The target was the N-terminal cleavage protein from Clostridium, and the sequence used may represent only one domain of it.

Target sequence: MSISLIIISIAVSTAIEAYNYTRNLIIKSREINQVYNAFSTIDYFSSKEDVFKVDKSEDTVEIYENIGIENYKIKRVLKRGNNLSIVHYNETNVQEVSNNPIIESIEDFKVYKKGNLVYAEITKGGERYIKCI

The starting binder was a minibinder of 92 residues: MSEDERLVRLLLKLKKAFLRGLEGIVQQFEEALDREEARAAGDPDSRSAERRREARERRERIVSQAVSIVFSLVVIFLAALAEIAEEPERNR

A model of the two together, with the target as the first chain:
Amino acid sequence: MSISLIIISIAVSTAIEAYNYTRNLIIKSREINQVYNAFSTIDYFSSKEDVFKVDKSEDTVEIYENIGIENYKIKRVLKRGNNLSIVHYNETNVQEVSNNPIIESIEDFKVYKKGNLVYAEITKGGERYIKCI
Amino acid sequence: MSEDERLVRLLLKLKKAFLRGLEGIVQQFEEALDREEARAAGDPDSRSAERRREARERRERIVSQAVSIVFSLVVIFLAALAEIAEEPERNR
Repeated sequence: MSISLIIISIAVSTAIEAYNYTRNLIIKSREINQVYNAFSTIDYFSSKEDVFKVDKSEDTVEIYENIGIENYKIKRVLKRGNNLSIVHYNETNVQEVSNNPIIESIEDFKVYKKGNLVYAEITKGGERYIKCI
Repeated sequence: MSEDERLVRLLLKLKKAFLRGLEGIVQQFEEALDREEARAAGDPDSRSAERRREARERRERIVSQAVSIVFSLVVIFLAALAEIAEEPERNR
């Protein structure tokens, strides 16, 4: 193989590998944005005026809303398949009414309770993101 | 070992060293993204749409700077390879 062809081959492969490094950085930035949006969505639902309790149940965030005298609704944030979802229930809190994905293709979702504080941990793209609810 | 084989070995070593350097630079920008994420998470007003937009813009600037630097370094490396390719042809 001529030396010129070898040099061209090295140039092309170098450009491709360098491109892959930048592509991975762009993907990481996008994943950070997606996780932030997911935490913002959780925060929106947990911060509503009618919410009186946010609690942990295994790896699930439970959000309790007042809807009347001694009456409440529960919304649950949990991993469903490969997605993090918020699940809405009927008036008796028994039957699932809707399942709204918050962020897709997560690796894990963990919920921790330290004293009265609830922490959520999303693992996406091999990175762990933790926020106090 | 022929001169051509020695040159090819040298070029492959240079490519490997160059790409290790780029990887290190990209890793520094990845760490910068992690630091920006941590800073945004600690912001007491992080719920507001304006604060979220500002944080996203800062992350986008970090990525843009990294892409620009990597692109510039690749162009310099390819120019050097082009000079090496022209040199053997002129001398023969």

The site was mainly helical. It ran from a hydrophobic stretch of the target (I3, I6, I7, I10 and A11), through T14, Y21, T22 and L25, to a more polar region around K28, N33 and Y36, bordered by the strand residues E127, Y129 and K131. The binder laid two helices along this surface, and the loop between them reached the target's D43 and K131.

All structures and outcomes described here came from prediction, and none was measured in a laboratory. Each variant was made from the best design so far, called the parent sequence, and was compared with it.

## Variant 1: L33Y

The L33Y variant ranked lower than the parent sequence. In the binder's first helix, L33 had packed against the target's L25, K28, S29 and I32, whereas tyrosine touched only K28. Contacts also shifted elsewhere, with some gained and others lost, including that of binder F29 with target L25. The large, rigid ring probably fitted this space less well than leucine, which was retained.

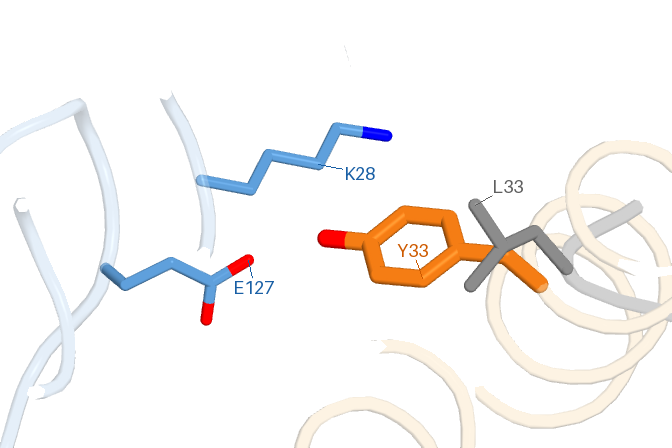
L33Y near target K28 and E127, with the old binder laid onto the new pose, the old side chain in gray, the new one in orange and target residues in blue. In every panel, a dashed line is a polar contact in that particular model; the description keeps to bonds found in a majority of the models.

## Variant 2: E30S

E30S was predicted to be advantageous. The glutamate, in the first helix, had rested against target L25 and K28 without forming a salt bridge to the lysine. Serine gave up that packing but hydrogen-bonded to K28 through both backbone and side chain, suggesting that a short polar residue engaged the lysine better than a long acidic one. This variant became the parent sequence.

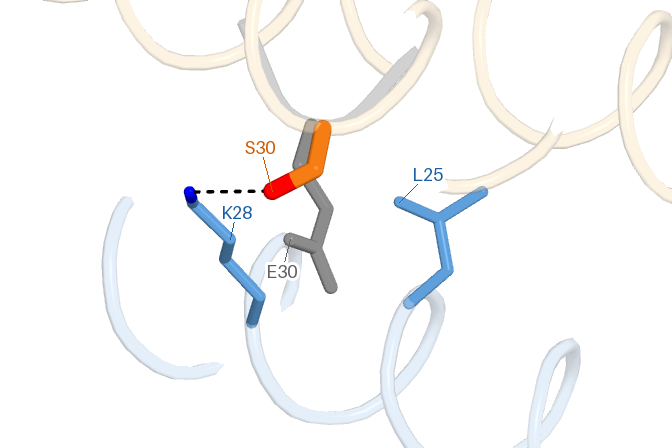
The E30S change beside target L25 and K28.

## Variant 3: V26L

The V26L change was predicted to be tolerated, with no clear change in rank. Leucine packed against target Y21 from the first helix, as valine had. Binder K15 and L19 gained some packing, while binder V70 lost touch with target T22. The extra bulk brought no apparent net benefit and was not carried forward.

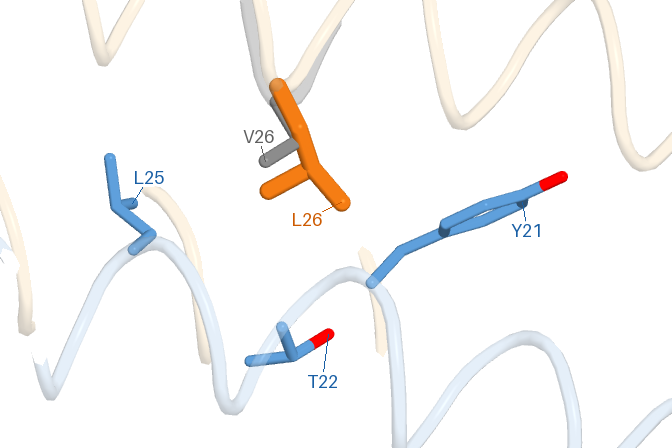
V26L with target Y21, T22 and L25.

## Variant 4: R59H

With R59H, the design ranked lower. From the second helix, arginine had packed against target I32 and hydrogen-bonded to target N33. Histidine kept the I32 contact but packed and hydrogen-bonded at target S29 instead, and binder L33 lost its contact with target K28. The shorter, mostly uncharged side chain seemed a poor substitute despite its new bond, so arginine stayed.

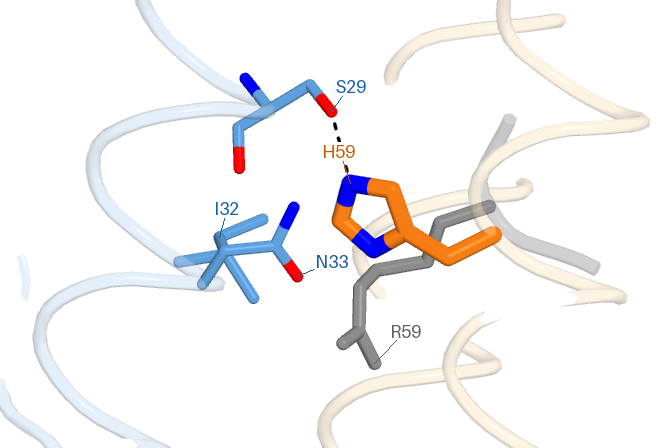
R59H among target S29, I32 and N33.

## Variant 5: R59S

R59S was predicted to be damaging. Serine only grazed target S29 and reached neither I32 nor N33. Elsewhere, binder S30 lost its backbone hydrogen bond to target K28 and binder E37 came close to the like charge of target E127, although binder S46 gained a bond to the backbone of target C132. Together with the histidine result, this suggested that the position needed the reach of arginine, which was again retained.

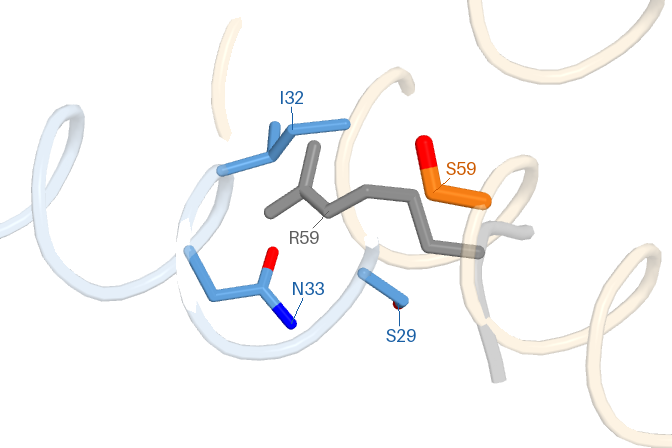
The R59S change opposite target S29, I32 and N33.

## Variant 6: V8I

The V8I variant ranked about level with the parent sequence. Valine, early in the first helix, had packed against target I6, and isoleucine extended this contact to target I3. Both branched residues suited this hydrophobic end of the site, but the added contact made no evident difference, and valine was kept.

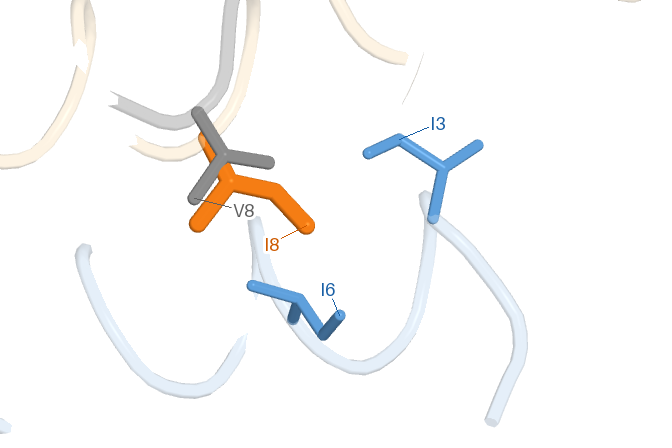
V8I next to target I3 and I6.

## Variant 7: V26A/V70I

The paired change V26A/V70I ranked higher and became the parent sequence. Alanine in the first helix still packed against target Y21, and isoleucine in the second still packed against target T22, while binder L33 lost contact with target L25. These contacts did not explain the gain. Shrinking one side chain while enlarging the other may have improved the fit around the target helix, but neither change was tested alone, so neither could be credited.

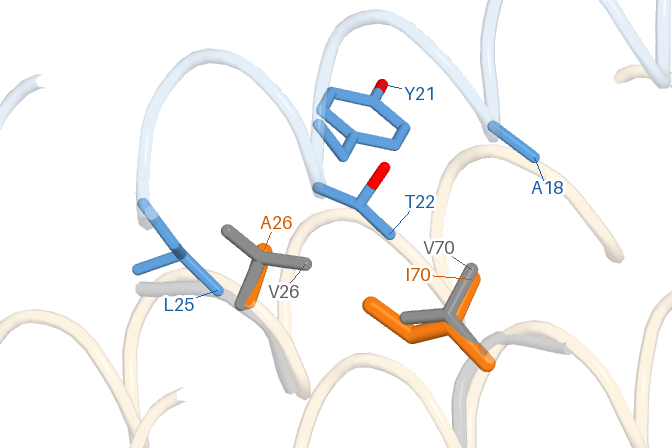
V26A/V70I around target A18, Y21, T22 and L25.

## Variant 8: E50R

E50R was predicted to be tolerated, leaving the rank essentially unchanged. Neither glutamate nor arginine made a stable contact with the target from this position in the second helix, which probably explained why even a charge reversal mattered so little. The change was not adopted.

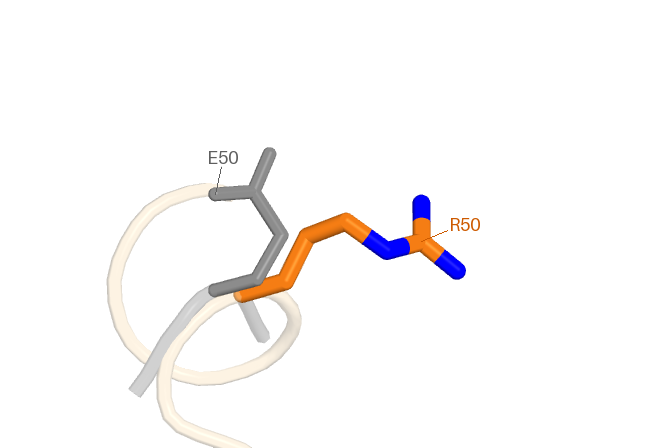
The E50R change, with no target residue near enough to be drawn.

## Variant 9: A40Q

The prediction for A40Q was advantageous. Alanine, late in the first helix, had made no lasting contact with the target, whereas glutamine packed against target Y36. A longer, uncharged side chain can lie against an aromatic ring while leaving its amide exposed to water, and this extension of the interface plausibly accounted for the gain. The change entered the parent sequence.

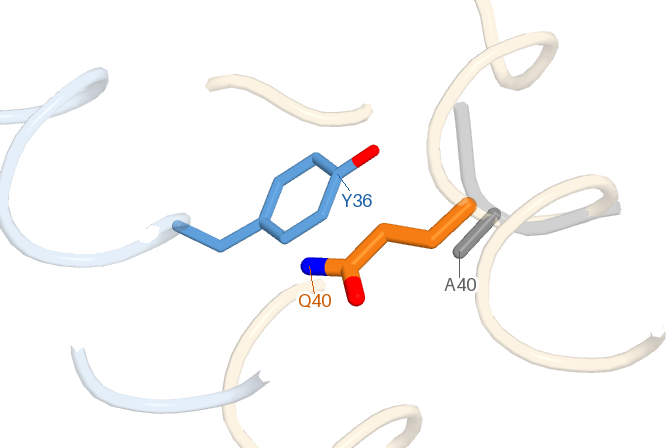
A40Q beside target Y36.

## Variant 10: K15N/R56K

Combining K15N/R56K left the design at about the same rank. In the first helix, asparagine preserved the lysine's packing on target I10 but hydrogen-bonded to target T14 in place of S13. In the second, lysine packed against target N33 as arginine had. Binder L11 lost contact with target I10. The replacements appeared to do much the same work as the originals, although opposing effects could not be excluded, and the pair was set aside.

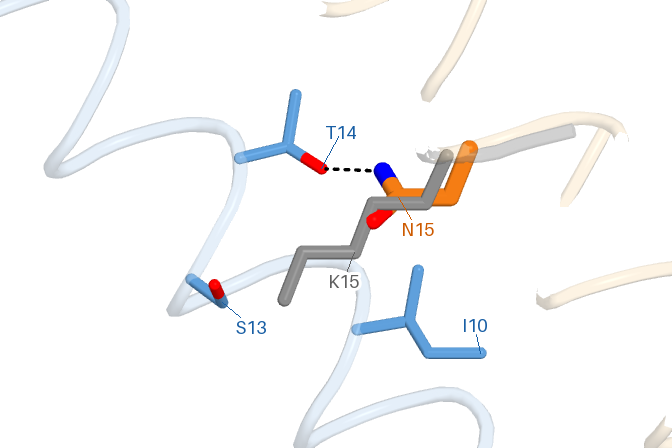
K15N with target I10, S13 and T14.

## Variant 11: E37D

E37D ranked below the parent sequence. By this stage, E37 in the binder's first helix packed against target I32, Y36 and Y129 and hydrogen-bonded to Y36. Aspartate kept its packing and hydrogen bonding with Y36, adding a backbone bond, but no longer reached I32 or Y129. Because the charge was unchanged, the loss of one methylene group and its packing was the likely cause. Glutamate was retained.

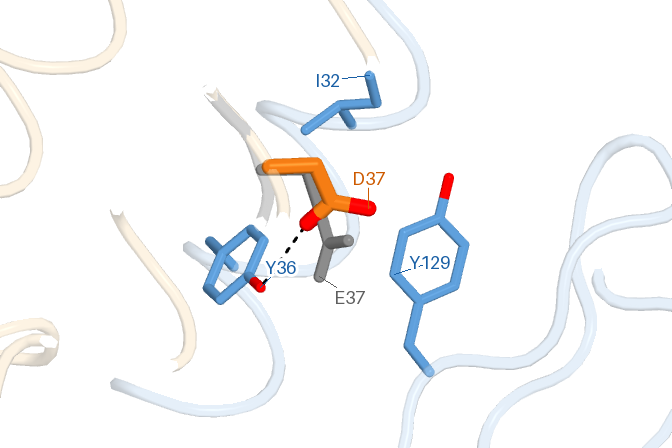
E37D among target I32, Y36 and Y129.

## Variant 12: L12V

Shortening the side chain with L12V was predicted to be tolerated, and the rank hardly moved. Leucine in the first helix had packed against target I10, which valine only brushed. Binder L11 and K15 also covered I10, perhaps making this contact dispensable. The parent sequence kept its leucine.

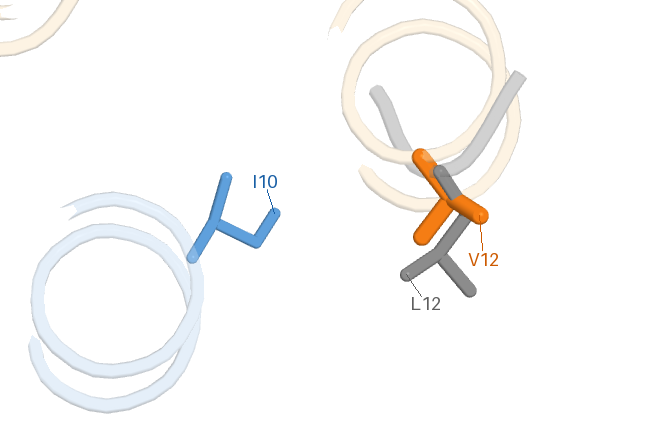
The L12V change near target I10.

## Variant 13: Q40E/V63I

The Q40E/V63I variant was predicted to be damaging. Glutamate still packed against target Y36, and isoleucine in the second helix added target L25 and S29 to the valine's contact with I26. Contacts alone therefore did not account for the decline. A new negative charge near binder E37, or crowding at position 63, might have been responsible, but the two could not be separated. Neither change was kept.

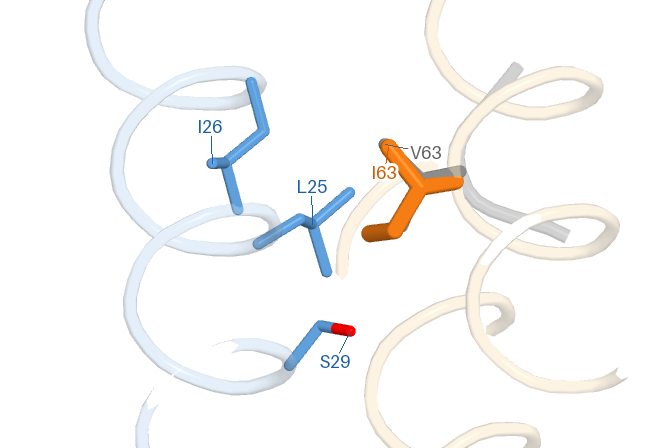
V63I against target L25, I26 and S29.

## Variant 14: F18R

F18R ranked far lower than the parent sequence. Phenylalanine in the first helix had packed against target T14, amid the largely nonpolar part of the interface. With arginine, the complex could not be modelled with confidence, so no new contacts could be assigned. A charge here may have been costly to bury, or the missing ring may have disturbed the binder's own packing. The change was rejected.

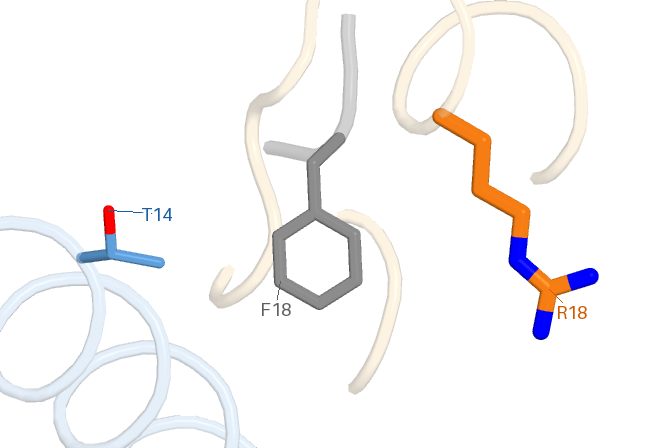
F18R near target T14, with the variant laid onto the earlier design's pose.

## Variant 15: E37A/Q40E

Together, E37A/Q40E ranked lower and were not carried forward. Alanine made a backbone hydrogen bond to target Y36 and still touched Y129, but lost the glutamate's packing on I32 and Y36 and its side-chain hydrogen bond. E40 packed against Y36 as glutamine had. The result agreed with the cost of shortening position 37 seen in E37D. Q40E had now appeared in two lower-ranked pairs, which cast suspicion on it without isolating its effect.

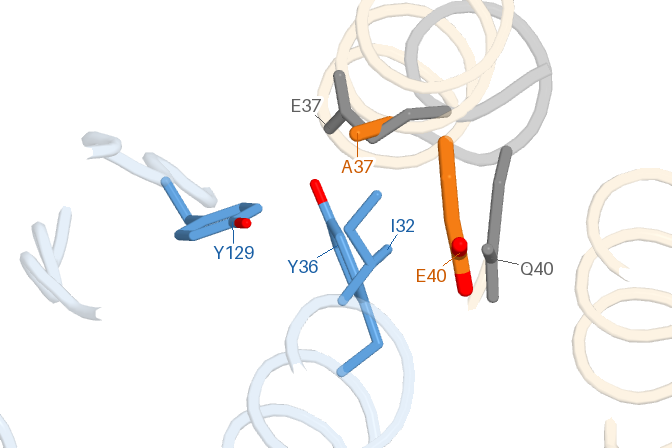
E37A/Q40E with target I32, Y36 and Y129.

## Variant 16: R92Q

R92Q was predicted to be tolerated, with no appreciable gain or loss. This residue lay in the loop at the binder's C-terminus, where neither side chain held a contact with the target. Its charge thus seemed unimportant to the interface, and the parent sequence was left unchanged.

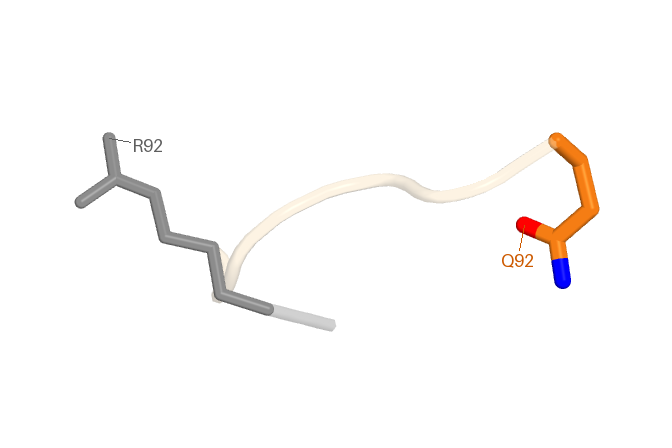
R92Q with the old binder laid onto the new pose and no target residue close enough to be drawn.

## The resulting design and the target's preferences

The best design carried V26A/E30S/A40Q/V70I. It ranked far higher than the starting binder, and its interface was predicted with confidence.

Final sequence: MSEDERLVRLLLKLKKAFLRGLEGIAQQFSEALDREEARQAGDPDSRSAERRREARERRERIVSQAVSIIFSLVVIFLAALAEIAEEPERNR

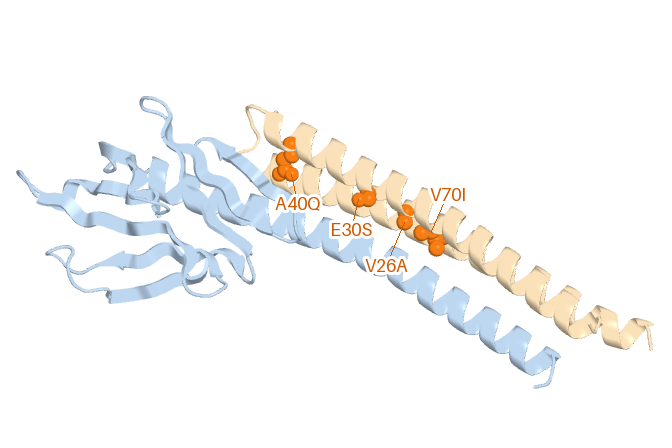
The whole final complex, with the target in pale blue, the binder in pale orange and side chains that differ from the start as orange spheres.

Along the target's hydrophobic stretch, the predictions favored a design with broad nonpolar cover. Binder L7, V8, L11, L12, L78, L81 and A85 covered the region from target I3 to A11, while F18 and F77 met T14, although most of these positions were never varied. Modest size changes at binder positions 8 and 12 were tolerated, whereas arginine at 18 was the clearest change to avoid. Against target Y21 and T22, the favored combination was a small alanine at binder position 26 with isoleucine at 70.

In the more polar region, the predictions favored side chains matched to the distance they had to span. On the binder, this meant a short hydrogen-bonding serine at 30 for target K28, leucine at 33 beside K28 and S29, a long arginine at 59 over I32, a glutamate at 37 reaching I32, Y36 and Y129, and an uncharged glutamine at 40 against Y36. They disfavored tyrosine at 33 and shorter residues at 37 or 59 and, less certainly, glutamate at 40 or isoleucine at 63. Changes away from the interface, at 50 and 92, offered no predicted benefit, and added contacts did not by themselves ensure a higher rank.